# Mutating a minibinder against Holliday junction resolvase

The target was Holliday junction resolvase: MKILSLDLSTKSSGYAVFEDEKLIDYGVIKSTDEDLLVRGNYMAEFVRLLCEKYGKFDLVGIEELKVLSNQATLVKLAQVQGMVLRELKDQEVKFVMPTVWRKKFKLNGKRADAKAKAIELCGELGYEVECDDDAEAILLGIYFQKGLTRKP

The starting minibinder was: QPRERLELTVPGDLDSPAQRRAHNDFIEAIARVAVEAGRGSVEIIRERRGGRTEVTVTLRVPADVAPRKFAQARRAADEYRRRIREIRQ

Structure prediction before any mutation:
Amino acid sequence: MKILSLDLSTKSSGYAVFEDEKLIDYGVIKSTDEDLLVRGNYMAEFVRLLCEKYGKFDLVGIEELKVLSNQATLVKLAQVQGMVLRELKDQEVKFVMPTVWRKKFKLNGKRADAKAKAIELCGELGYEVECDDDAEAILLGIYFQKGLTRKP
Amino acid sequence: QPRERLELTVPGDLDSPAQRRAHNDFIEAIARVAVEAGRGSVEIIRERRGGRTEVTVTLRVPADVAPRKFAQARRAADEYRRRIREIRQ
Repeated sequence: MKILSLDLSTKSSGYAVFEDEKLIDYGVIKSTDEDLLVRGNYMAEFVRLLCEKYGKFDLVGIEELKVLSNQATLVKLAQVQGMVLRELKDQEVKFVMPTVWRKKFKLNGKRADAKAKAIELCGELGYEVECDDDAEAILLGIYFQKGLTRKP
Repeated sequence: QPRERLELTVPGDLDSPAQRRAHNDFIEAIARVAVEAGRGSVEIIRERRGGRTEVTVTLRVPADVAPRKFAQARRAADEYRRRIREIRQ
């Protein structure tokens, strides 16, 4: 069973790949280019290449967009997500709301505390992470993995 | 396992479709190096410096593949620089 998890943002995204319940790949996709299309094209290209490398996933799990008071930010997130989703047209894609998966890991507190805890949890699991982006992508992938491997 | 770091600086002006295409091909090449390495990460920063725009790419890959992957990334940067020079003539 092979899973790709994506923690997408407009500038810094995390990814993780699980195969048979093992974390086999993960990282951070970051661009600070002023042009949203350049940033989004880069993220989409990275995802396309992951699909080329690993082939078909049993699930690609993505954090769903949360309603934000800043509509311009929400529009940018949706545009980047749409560019990435285009590259996932042949994949089984599933979304989860942030509040749902973050609650499972007790990451639903203040943002700074949640970021530090995500890094701490990954360390306790034996994973070396670069920052909160790849840490959250790993935890998001664990969430989706457990949802697929329901106990009989 | 520890990761090694490579920093590359290349032209970042995207004034024409040809320049944009060359830039996109370079970015694809760098993304491919990181994906193929496994546990690779790429940071891309575009900044104006002295009246021109530069792109800085920071690539991190596991140490055991770093010499080969960094050589690939440097070749991609050299090809991109060559294409930009040809476009500017």

All structures and binding outcomes described here were predicted by computer, not measured.

## The binder's first helix and the adjoining loop and strand

The first design changed V to A at position 35 of the binder, which was predicted to be harmful relative to the starting sequence, the current lead. V35, in the first helix, rested against the target's F46, L49, L50 and K53. Alanine kept the F46 contact and a backbone hydrogen bond to K53 but lost the other packing, probably leaving this largely hydrophobic patch underfilled. The mutation was dropped.

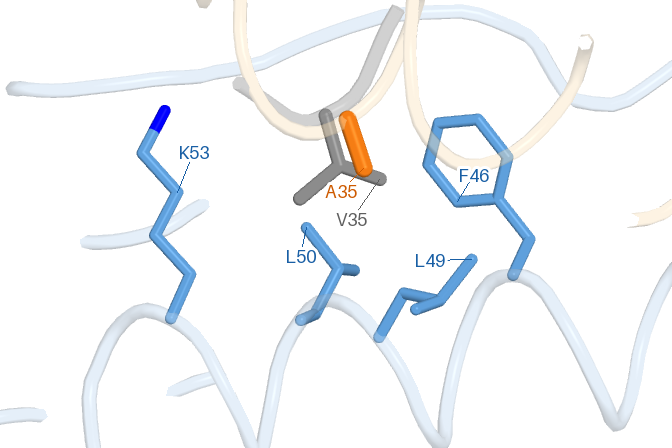
V to A at position 35, with the old side chain in gray, the new one in orange, and target residues F46, L49, L50 and K53 in blue. Dashes in these pictures mark polar contacts in a single prediction; the text goes by what most predictions agree on, which may be fewer bonds.

Combining Q to H at position 1 with G to R at position 38 was predicted to be very harmful, and neither was kept. Both sat in binder loops, and position 1 gave up only a faint contact. The new arginine lay against the target's D25 but brought its positive charge near the target's K53, while the binder's S41 and V42 lost hydrogen bonds to the target. Repulsion or the loss of glycine's backbone freedom may have contributed, though neither mutation was tested alone.

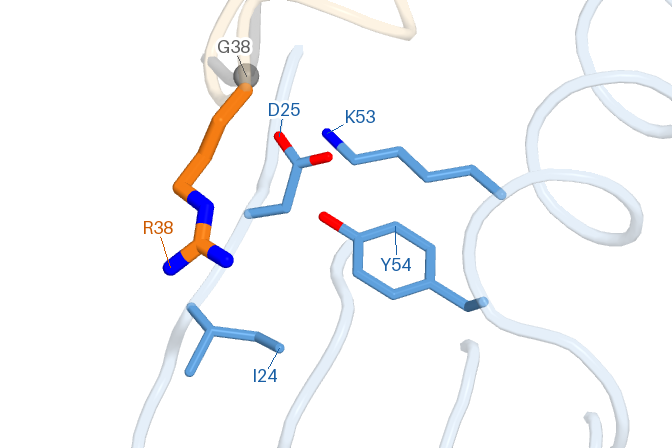
G to R at position 38, beside target residues I24, D25, K53 and Y54.

In the binder's second strand, S to V at position 41 together with E to N at position 43 was predicted to be harmless. V41 traded a hydrogen bond with the target's E130 for packing against its V28. N43 still touched the target's K30, but without a salt bridge. Gains and losses may have cancelled, and the current lead stayed.

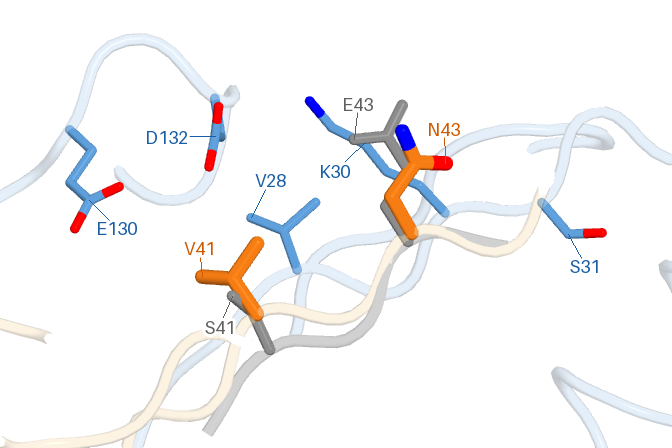
S to V at position 41 and E to N at position 43, with target residues including V28, K30 and E130.

Changing V to M at position 35 was predicted to be strongly harmful and was rejected. Methionine reached the same four target residues as valine, but the binder's neighboring A34 lost contact with the target's F46. The longer side chain may have propped the helix away from the surface: touching the same residues does not guarantee the same fit.

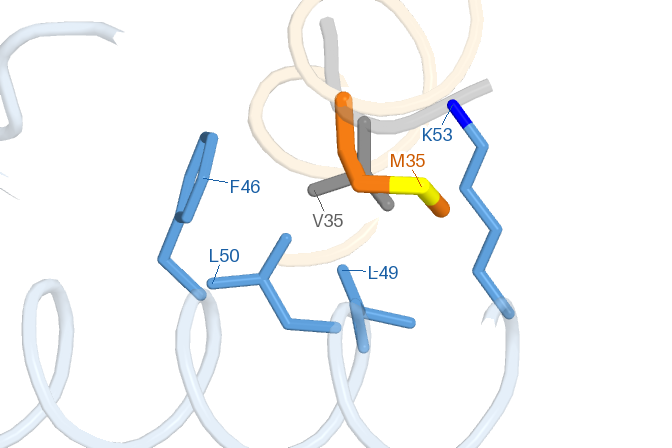
V to M at position 35, among target residues F46, L49, L50 and K53.

A design pairing V to M at position 35 with E to Q at position 36 was also predicted to be very harmful, and was discarded. Either side chain at position 36 only grazed the target's K53, and the binder's A34 again parted from the target's F46. Given its effect alone, methionine was the likely cause.

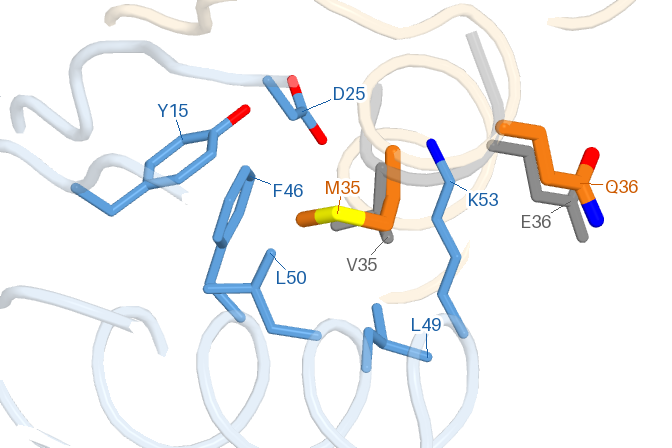
V to M at position 35 and E to Q at position 36, with target residues including F46, L49, L50 and K53.

## The rim of the interface

Replacing I with L at position 45 was predicted to be harmless, leaving the current lead in place. Both side chains merely brushed the target's T32, so this second-strand position probably had little to gain or lose from a change of shape.

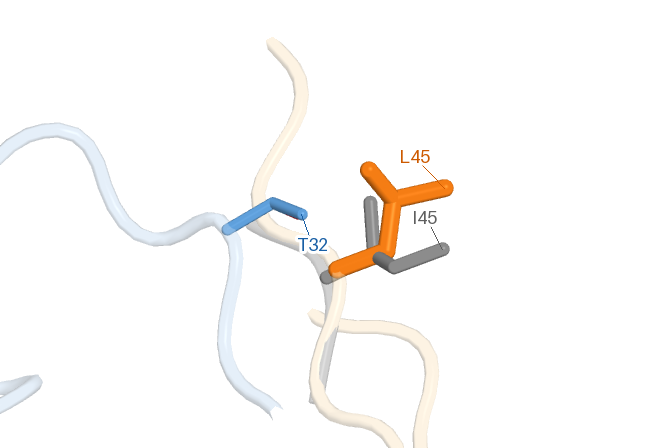
I to L at position 45, next to target residue T32.

Two loop mutations, L to V at position 14 and G to K at position 38, were together predicted to be harmful and were set aside. Position 14 lost a marginal contact with the target's V38, while the new lysine only skimmed the target's I24, D25 and K53. These slight contacts did not explain the result. Both designs with a positive charge at binder position 38 fared worse, but each also carried another mutation.

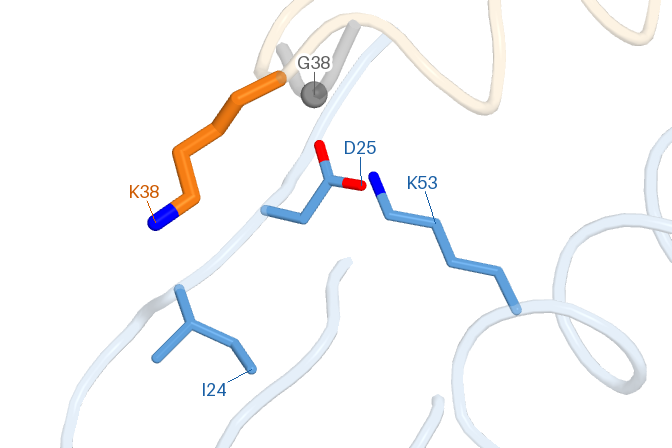
G to K at position 38, near target residues I24, D25 and K53.

On its own, E to Q at position 36 was predicted to be neutral, so the current lead stood. The contact with the target's K53 was slight with or without the negative charge. This supported the inference that methionine had caused the damage in the earlier pairing.

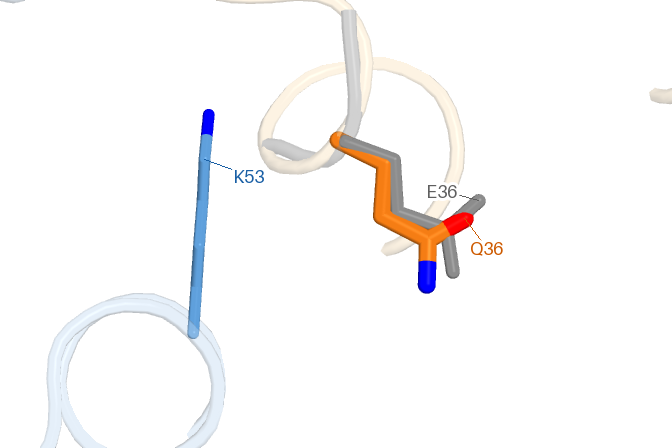
E to Q at position 36, alongside target residue K53.

## Along the target's helix

The combination of A to R at position 34 and V to A at position 35 was predicted to be severely harmful and went no further. R34 made a salt bridge with the target's D25 and hydrogen bonds to its Y15 and the backbone of its Y26. However, A35 no longer packed against the target's helix, and the binder's E28, R39 and G40 each lost a polar link to the target. The new bonds apparently could not repay those losses, some of which may have come from making room for arginine.

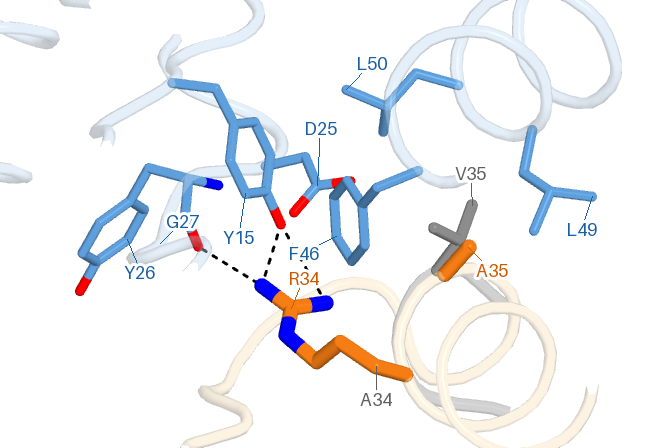
A to R at position 34 and V to A at position 35, with target residues including Y15, D25, Y26 and F46.

The mutation R to K at position 32 was predicted to be harmless, though it did not displace the current lead. Arginine had lain against the target's L49 and formed a salt bridge with its E52, but also sat close to its positively charged R48. Lysine kept only a light touch on L49. Attraction and repulsion disappeared together, and two hydrogen bonds appeared along the binder's second strand, which may explain the even result.

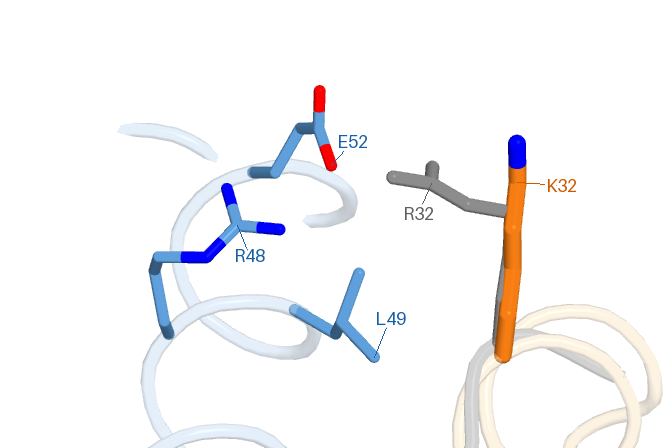
R to K at position 32, facing target residues R48, L49 and E52.

Trimming I to V at position 27 was predicted to be helpful, and this design became the current lead. Valine, one carbon smaller, still rested on the target's Y42. The binder's A31 now reached that ring too, its V42 gained a backbone hydrogen bond with the target's V28, and its R3 formed a salt bridge with the target's D134. The smaller hydrophobic side chain may have let the helix and strand settle more snugly.

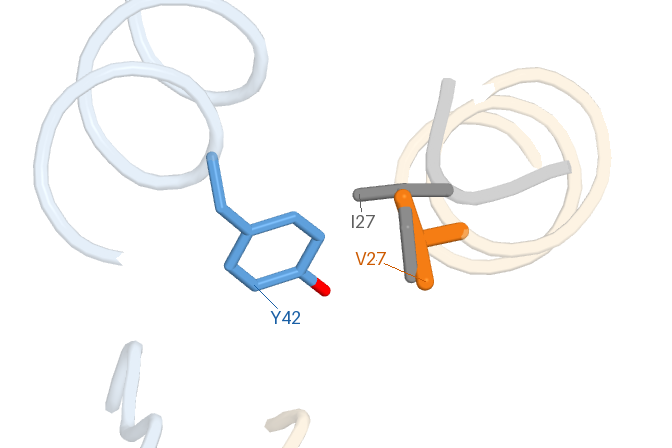
I to V at position 27, against target residue Y42.

## The paired strands and the helices beside them

With V27 carried forward, I to K at position 45 was predicted to be harmless but was not adopted. Lysine, like isoleucine, scarcely met the target's T32, although a few contacts shifted elsewhere. Tolerance of both leucine and lysine suggested that this side chain contributed little to the interface.

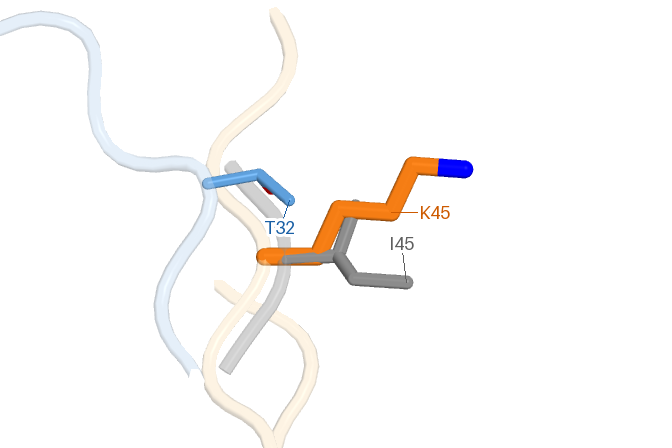
I to K at position 45, next to target residue T32.

Introducing P to A at position 2 along with V to L at position 35 was predicted to be very harmful, and both were dropped. A2 gained a backbone hydrogen bond to the target's E128. L35 still met the target's F46, L49 and L50 but stopped packing against K53, and the binder's A34 lost the target's F46, just as with methionine. That recurrence pointed to excess bulk at position 35, though leucine was not tested alone.

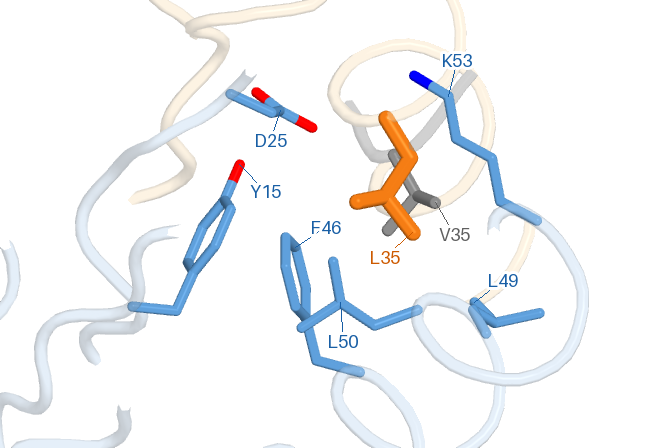
V to L at position 35, with target residues including F46, L49, L50 and K53.

A design with S to T at position 41 and R to E at position 60 was predicted to be harmful and was not retained. Both original residues engaged the target's E130, S41 through a hydrogen bond and R60, from the third strand, through a salt bridge. Threonine lost that hydrogen bond and another to the backbone of the target's V28, while glutamate placed a negative charge beside E130. Either mutation could have accounted for the decline.

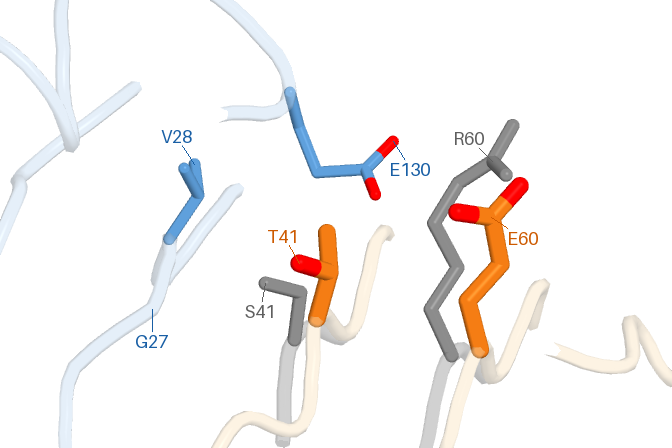
S to T at position 41 and R to E at position 60, with target residues G27, V28 and E130.

Together, A to L at position 31 and E to Q at position 43 were predicted to be helpful, and both joined V27 in the current lead. Alanine had packed only against the target's Y42, whereas leucine spanned its Y42, E45 and F46. Q43 stayed against the target's K30 without the salt bridge, and the binder's H23 gained a hydrogen bond to the target's Y42. The binder's A34 lost the target's F46 here too, so that loss was not always costly, perhaps because leucine now covered the ring. Fuller hydrophobic packing was a plausible source of the gain, but neither mutation was isolated.

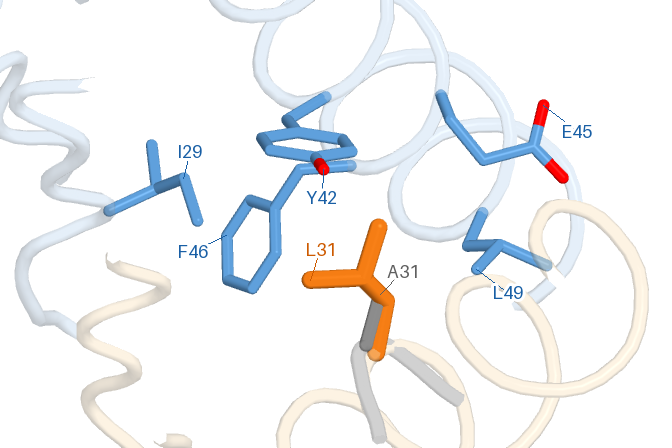
A to L at position 31, among target residues I29, Y42, E45, F46 and L49.

Changing Q to L at position 43 was predicted to be harmless, and the current lead was unchanged. Leucine lay against the target's K30 as glutamine had, although the binder's S41 lost its hydrogen bond to the backbone of the target's V28. Lysine has a long hydrocarbon stem, which may be why a nonpolar neighbor served about as well.

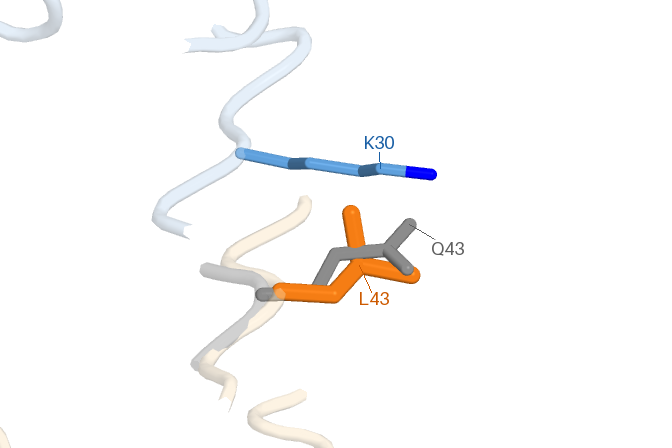
Q to L at position 43, against target residue K30.

## The interface as a whole

The best design overall carried I to V at position 27, A to L at position 31 and E to Q at position 43, and its interface was predicted with confidence.

Its sequence was: QPRERLELTVPGDLDSPAQRRAHNDFVEAILRVAVEAGRGSVQIIRERRGGRTEVTVTLRVPADVAPRKFAQARRAADEYRRRIREIRQ

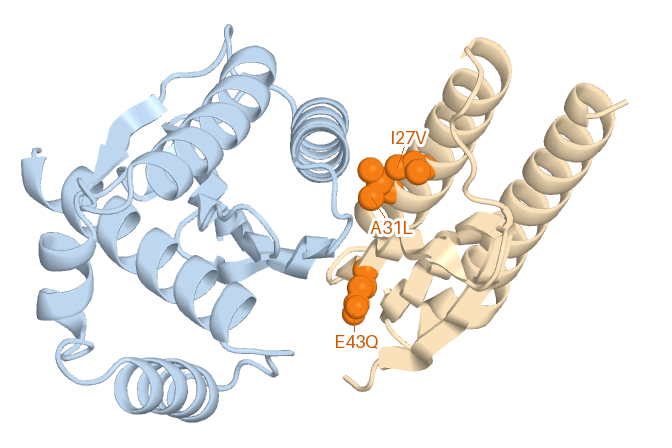
The whole final complex, with the target in pale blue, the binder in pale orange and the side chains that differ from the start as orange spheres.

The predictions favored a binder helix with closely sized hydrophobic side chains facing the target's Y42, F46, L49 and L50. That meant valine over isoleucine at binder position 27, leucine at 31 (tested only alongside Q43), and valine at 35, where every design with a smaller or larger residue fared worse.

They also favored a second strand paired through its backbone with the target's V28 and K30, and keeping the binder's small, polar S41 and positive R60 near the target's E130. The best design retained salt bridges from binder E28 to target R48 and from binder R46 to target D33, though neither position was varied. Binder positions 32, 36, 43 and 45 accepted substitutions, and valine at 41 was tolerated alongside N43.

The predictions argued against resizing binder position 35. On the less direct evidence of paired mutations, they also disfavored arginine at 34, a long positive side chain in place of G38, and a negative charge at 60 facing the target's E130.